The binder covers a mostly helical surface of a DUF2203 family protein from Gammaproteobacteria. Two helical stretches of the target and their neighbouring loops present a patch of nonpolar and aromatic side chains, bordered by acidic residues and arginines. The binder, a 92-residue minibinder, meets this patch mainly with its first and fourth helices. All structures and outcomes here are computed rather than measured, so real binding may differ.

Target sequence: MKLILDSSTFNDLQARFTAEIVTRIKIKLQEAAIESDRLEDLTAEIALSIAGVIDDLAGIDSDGVEVHPYLTFRTDDETLLHWGENAYTHEQVYGAMRKLFQRSP

Starting binder sequence: SREERRRRREQRREDLVAIFKVFDGRALSGEMDAEKLAAFDVSGFTPEARAVHDEVVRLVGDALARGTRDKSAAYRALLRAFGQVAEEEAAD

This is the structural model for those sequences.
């Protein structure tokens, strides 16, 4: 297993990953009959909070065991892509939300 | 200059993350988050991040005044601020 630094490809995969997460949050809220006028706000709140966890911003300490997530993407059986530091998933949420909730002109 | 813009943008990013961490938690407290936000010292932050902090404090306070602990408007404000940083970085 090789860990390869490729920020351009990583950013593209991360944007796709983030968009999937945001979409699934929206769908689960819809399935729970959350009102349409609350849907976008709740999706954004949940997505940003979870993205913060993925980005190691939550300060996870479970009974003295620190947990430091580090996002990677497997591109084949032998390769993991990374950005070189904690990824900025939380910044990708904005673009994903705009695409998912953008109104038609 | 380009390098000065990059340094200011990075500082703003760090400042915004610090604000986010103040009120994003394990769902312990609506009113407690308002108090923590108001007490959080942002005097050393970039002007843009201080403005975001002011907005977030106001939005959480407005929700409490309406009798709700709904923080979604504050999350939306942070989301826009993070998005602006990312858009500026991509354009640069």
């Amino acid at each position: 297993m090789k860990l390869i630094l490729d920020s351009s490809t990583f950013n593209d995969l991360q944007a796709r990953f983030t968009a999937e997460i945001v979409t699934r949050i929206k769908i689960k809220l819809q399935e729970a009959a959350i009102e349409s006028d609350r849907l976008e706000d709740l999706t954004a709140e949940i997505a940003l909070s979870i993205a913060g966890v993925i980005d190691d911003l939550a300060g996870i300490d479970s009974d003295g065991v620190e947990v430091h997530p580090y996002l990677t993407f497997r591109t084949d059986d032998e390769t993991l892509l990374h950005w070189g530091e904690n990824a900025y998933t939380h910044e990708q949420v904005y673009g994903a939300m705009r695409k998912l909730f953008q109104r038609s002109p | 200059s380009r390098e000065e813009r990059r340094r200011r943008r990075e500082q703003r990013r760090e400042d915004l993350v610090a604000i986010f961490k103040v009120f994003d938690g394990r769902a312990l407290s609506g009113e407690m988050d308002a108090e923590k936000l108001a007490a959080f010292d942002v005097s050393g932050f970039t002007p843009e991040a201080r403005a975001v902090h002011d907005e977030v404090v106001r939005l959480v306070g407005d929700a409490l005044a309406r009798g709700t602990r709904d923080k979604s408007a504050a999350y939306r404000a942070l989301l826009r601020a993070f998005g602006q940083v990312a858009e500026e970085e991509a354009a640069d």

The starting binder is the first working design. Each mutant is made from the working design and compared with it, and its substitutions are kept only if it ranks better.

The first mutant puts lysine in place of the binder's Arg13, isoleucine in place of Phe82 and valine in place of Ala86. Arg13 lies against target Tyr88 and pairs with Glu91, Phe82 rests on target Leu48, His90 and Glu91, and Ala86 grazes Glu91. The mutant ranks worse. Lysine keeps the salt bridge and valine reaches target Glu91 and Tyr94, but isoleucine touches only Glu91. A short, branched side chain probably cannot span the surface that the ring covers.

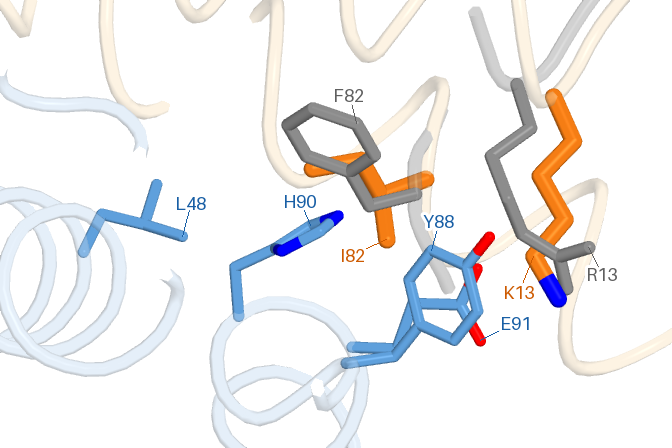
Isoleucine in place of Phe82 and lysine in place of Arg13, with old side chains gray, new ones orange, and target Leu48, Tyr88, His90 and Glu91 blue. Throughout, dashed lines are the polar contacts of just the one model drawn; a bond that most other predictions lack is treated as absent in the text.

Next come asparagine in place of Arg66, phenylalanine in place of Tyr75 and glutamine in place of Glu87. Arg66 has no lasting contact, Tyr75 sits on target Glu45 and Leu48, and Glu87 forms a salt bridge with target Arg98. Computed binding goes down. Phenylalanine keeps the tyrosine's partners and adds target Ser49, while glutamine gives up the salt bridge. The binder's Arg13, Arg80 and Phe82 also lose some packing, so the cost may be spread across the interface.

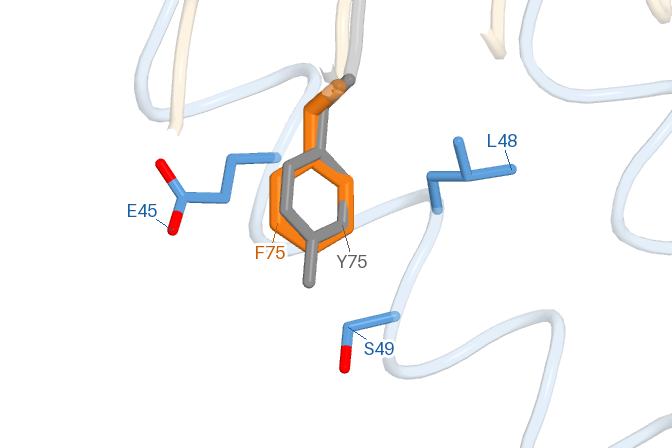
Phenylalanine in place of Tyr75, beside target Glu45, Leu48 and Ser49.

On the fourth helix, glutamate goes in place of Arg80, which leans on target Tyr94, and histidine in place of Phe82, the ring over target Leu48, His90 and Glu91. The result is a predicted loss. Glutamate gains a salt bridge to target Arg103 and histidine a hydrogen bond to His90, yet position 82 again loses Leu48. New polar contacts may not repay the loss of nonpolar packing, because polar groups must shed water to make them.

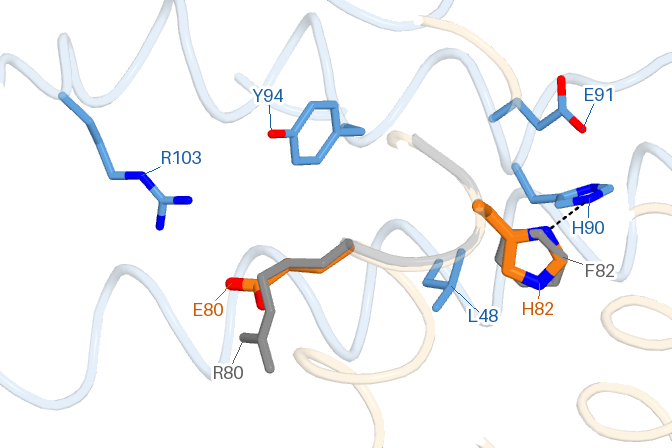
Histidine in place of Phe82 and glutamate in place of Arg80, with target Leu48, His90, Glu91, Tyr94 and Arg103.

Another mutant has aspartate in place of Gly25, which is clear of the target, and isoleucine in place of Val85, which brushes target Glu91. It ranks worse. Neither position gains a contact, and the binder's Phe82 comes off target Leu48. That indirect change could matter, though its cause is unclear.

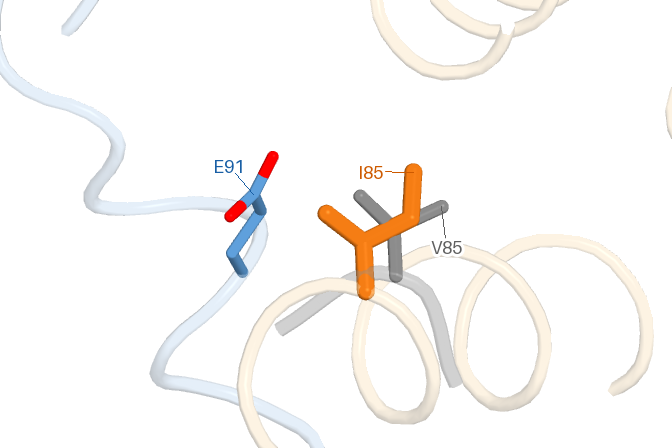
Isoleucine in place of Val85, near target Glu91.

In the binder's loops, serine goes in place of Thr46 and phenylalanine in place of Lys71. Thr46 has no stable partner on the target, and Lys71 only skims target Glu45. Computed binding goes up, and both substitutions enter the working design. Serine stays out of contact and phenylalanine still just skims Glu45, so the contacts do not explain the gain.

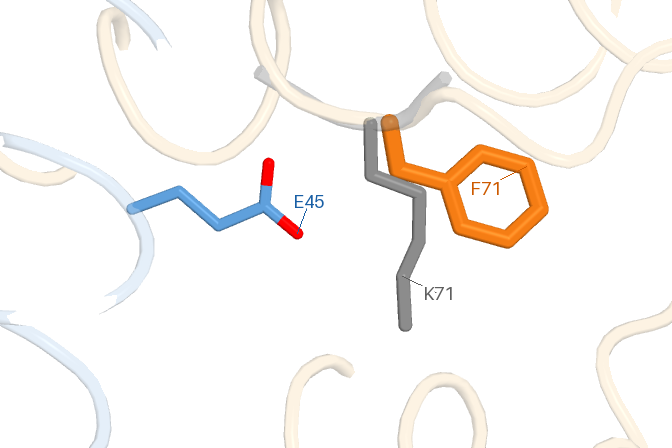
Phenylalanine in place of Lys71, near target Glu45.

The next mutant combines leucine in place of Asp24, histidine in place of Phe82 and tyrosine in place of Gly83. Asp24 hydrogen-bonds to target Ser49, Phe82 covers target Leu48, His90 and Glu91, and Gly83 lies just within reach of target Tyr94. The predicted loss is large, and the binder can no longer be placed reliably on the target. Leucine cannot make the hydrogen bond, histidine makes a packing position more polar, and tyrosine needs far more room than glycine. Any of these could contribute.

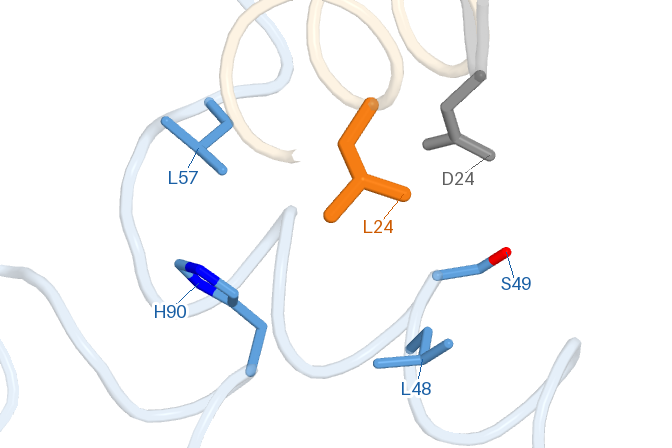
Leucine in place of Asp24, with target Leu48, Ser49, Leu57 and His90.

A single substitution puts phenylalanine in place of Leu79, which nestles among target Leu48, Val93 and Tyr94. This mutant ranks far worse and yields no trustworthy model of the complex. Both side chains are nonpolar, so shape is the likely problem: a larger, rigid ring may not fit at the centre of the patch.

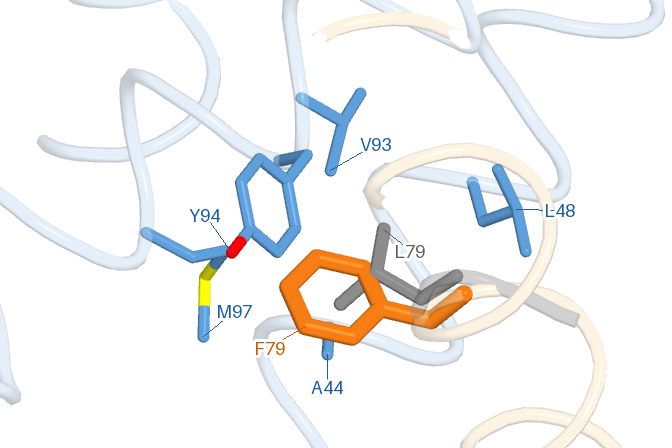
Phenylalanine in place of Leu79, among target Ala44, Leu48, Val93, Tyr94 and Met97.

Arginine in place of Glu31 comes with threonine in place of Asp70, both in loops. Glu31 has no regular contact, while Asp70 pairs with target Arg38 and sits near the like-charged Glu45. Computed binding falls sharply. The new arginine finds no partner, and threonine only grazes target Arg38, Leu42 and Glu45. Binder Ser72 gains a hydrogen bond to Glu45, but Asp24 loses its packing on target Ser49. The missing salt bridge is a plausible cause, although the charge reversal at position 31 cannot be excluded.

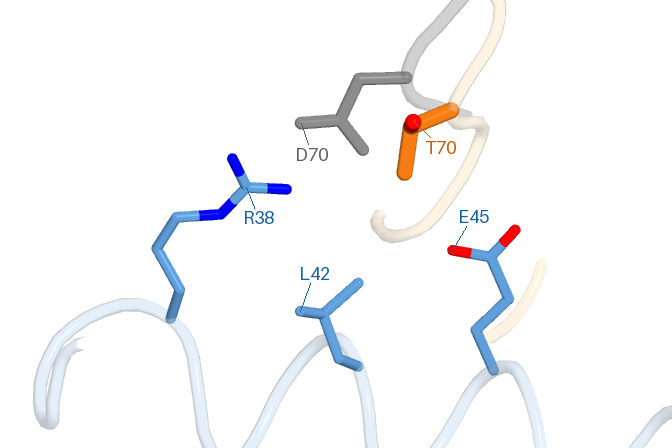
Threonine in place of Asp70, with target Arg38, Leu42 and Glu45.

Next is tryptophan in place of Arg76, which forms salt bridges with target Glu40 and Asp41. This brings a predicted gain, and tryptophan joins the working design. Its ring lies against target Glu40, Ala44, Tyr94, Met97 and Arg103, and it hydrogen-bonds to Asp41. Binder Leu79 also reaches Ala44, and Val85 settles on target Glu91. Tryptophan probably suits this spot because it covers nonpolar surface on both target helices while still offering a hydrogen bond to the acidic edge.

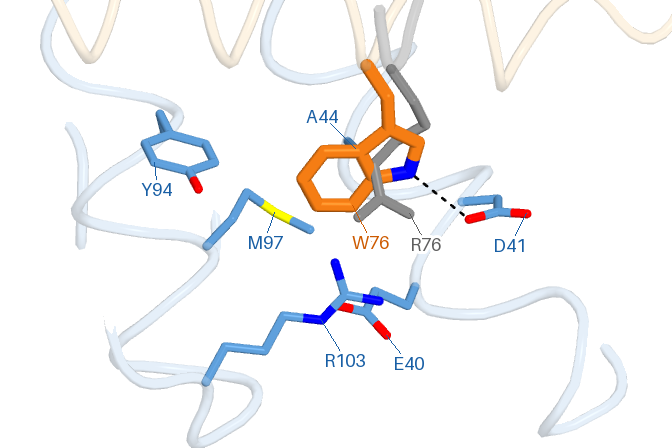
Tryptophan in place of Arg76, with target Glu40, Asp41, Ala44, Tyr94, Met97 and Arg103.

Methionine then goes in place of Glu87, the partner of target Arg98. Computed binding is essentially unchanged, and the working design keeps glutamate. Methionine makes only glancing contact with target Tyr94, so the salt bridge appears dispensable, perhaps because water competes for charges at the rim.

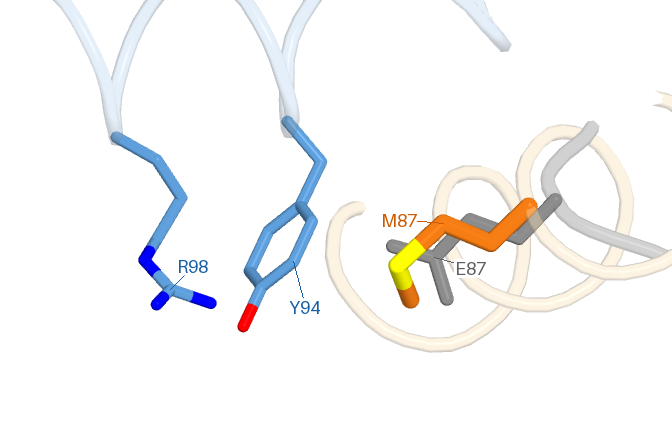
Methionine in place of Glu87, near target Tyr94 and Arg98.

On the first helix, aspartate goes in place of Lys21, which rests on target Leu57. The mutant ranks worse. Aspartate hardly reaches target Leu57 and Ala58, and elsewhere binder Phe20 leaves target Gly52 while Ser72 gains contact with target Glu45. Lysine's long carbon chain probably acts as a packing surface that the short, charged aspartate cannot supply.

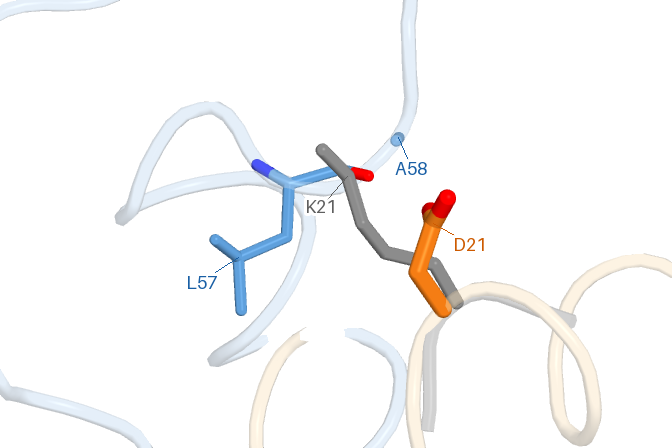
Aspartate in place of Lys21, near target Leu57 and Ala58.

The following mutant carries histidine in place of Arg13, histidine in place of Tyr75 and asparagine in place of Trp76. Arg13 meets target Tyr88 and Glu91, Tyr75 covers target Glu45 and Leu48, and Trp76 bridges the two target helices. A large predicted loss follows. His13 trades the salt bridge for hydrogen bonds to target His90 and Glu91, His75 loses Leu48, and Asn76 keeps only the hydrogen bond to target Asp41. The smaller, polar side chains on the fourth helix likely leave too much nonpolar surface uncovered.

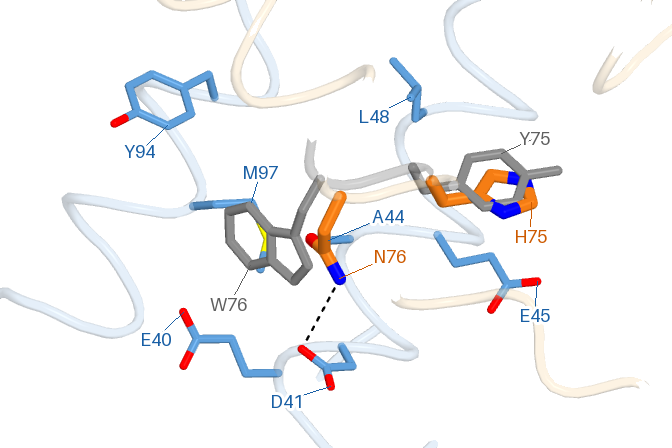
Asparagine in place of Trp76 and histidine in place of Tyr75, with target Glu40, Asp41, Ala44, Glu45, Leu48, Tyr94 and Met97.

Tryptophan in place of Val17 is paired with methionine in place of Glu89. Val17 touches target Leu57 and His90, and Glu89 sits close to the like charge of target Glu91. Computed binding goes down. Tryptophan adds target Asp55 and Tyr88 and methionine removes the repulsion, but binder Arg13 loses its packing on Glu91. The bulky ring may crowd Arg13, one helical turn away, so added contacts need not mean a better fit.

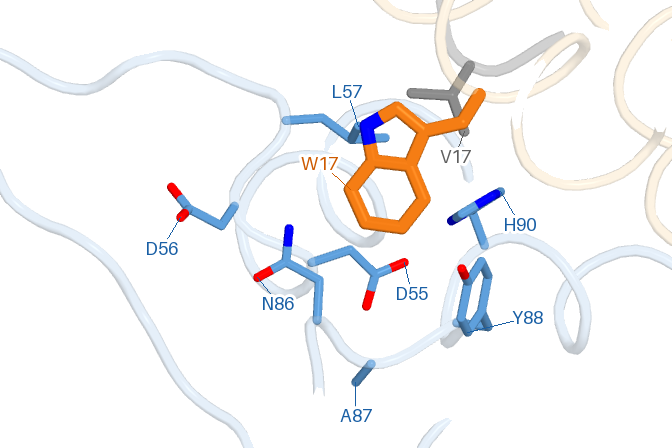
Tryptophan in place of Val17, with target residues including Asp55, Leu57, Tyr88 and His90.

Alanine goes in place of Leu78, which just brushes target Leu48, along with asparagine in place of Glu87, which pairs with target Arg98. The mutant ranks far worse, and its position on the target becomes uncertain. Since methionine is tolerated at 87, the lost salt bridge is an unlikely explanation by itself. Leu78 may support the binder's own fold, and asparagine tends to weaken helices.

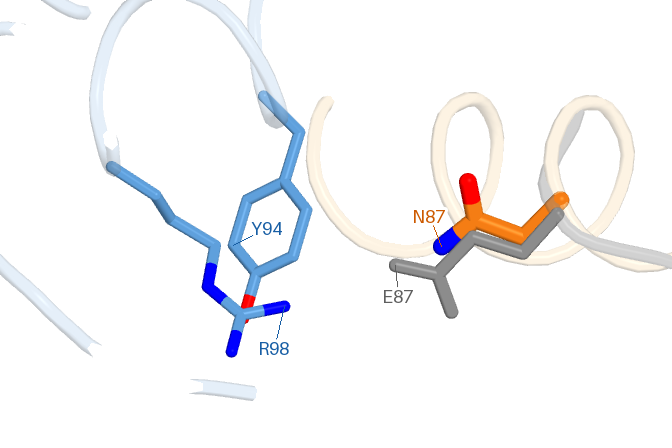
Asparagine in place of Glu87, with the mutant laid onto the working design's pose near target Tyr94 and Arg98.

Another mutant has glutamate in place of Asp24, arginine in place of Gly25 and valine in place of Ala77. Only Asp24 engages the target, touching and hydrogen-bonding to Ser49. The mutant ranks better and becomes the working design. Glutamate keeps the same contacts, the other two remain out of contact, and binder Phe20 leaves target Gly52. These contacts do not account for the gain. Glutamate and arginine favor helices more than aspartate and glycine do, so a steadier first helix is possible, but no single substitution can take the credit.

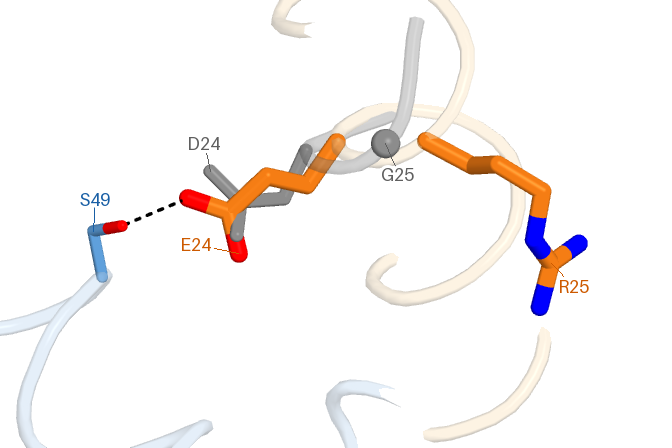
Glutamate in place of Asp24 and arginine in place of Gly25, with target Ser49.

Valine in place of Arg13 comes with tyrosine in place of Val17 and leucine in place of Glu87. Arg13 contacts target Tyr88 and Glu91, Val17 rests on target Leu57, and Glu87 pairs with target Arg98. Computed binding drops steeply, with no dependable arrangement of the two proteins. Valine and leucine cannot form the salt bridges, and a ring at 17 may again be too bulky, though these effects cannot be separated.

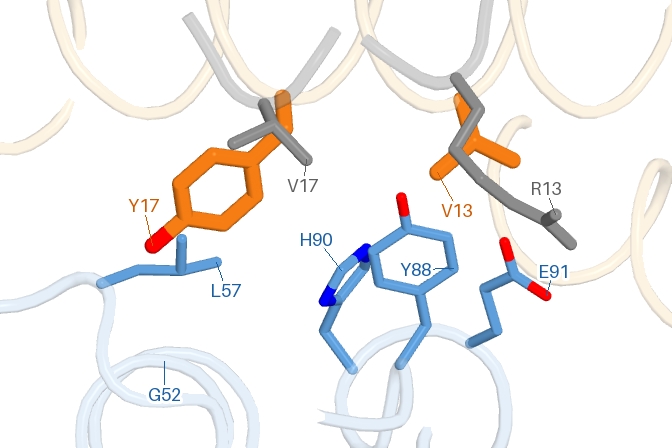
Tyrosine in place of Val17 and valine in place of Arg13, with target Gly52, Leu57, Tyr88, His90 and Glu91.

The best design overall carries Glu24, Arg25, Ser46, Phe71, Trp76 and Val77. It ranks far better than the starting binder, and its interface is predicted with confidence.

Final binder sequence: SREERRRRREQRREDLVAIFKVFERRALSGEMDAEKLAAFDVSGFSPEARAVHDEVVRLVGDALARGTRDFSAAYWVLLRAFGQVAEEEAAD

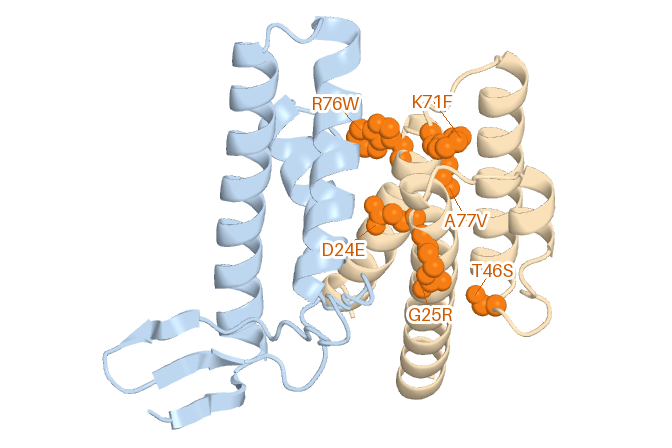
The whole final complex, with the target pale blue, the binder pale orange and the side chains that differ from the start as orange spheres.

Against this target, the predictions favor a fourth helix that covers the nonpolar patch with closely fitted side chains. That means tryptophan at 76, spanning target Ala44, Tyr94 and Met97 while hydrogen-bonding to Asp41, together with leucine at 79 and the rings of Tyr75 and Phe82 around target Leu48. On the first helix, they favor compact Val17, aromatic Phe20 and long-chained Lys21 against target Leu57.

Around that core, the favored polar contacts are binder Arg13 with target Glu91, binder Asp70 with target Arg38, and an acidic side chain at 24 with target Ser49. The salt bridge from position 87 appears optional. The predictions argue against phenylalanine at 79 and aspartate at 21 and, less directly because the evidence comes from combined substitutions, against large rings at 17, smaller or more polar residues at 75, 76 and 82, and trimming Leu78.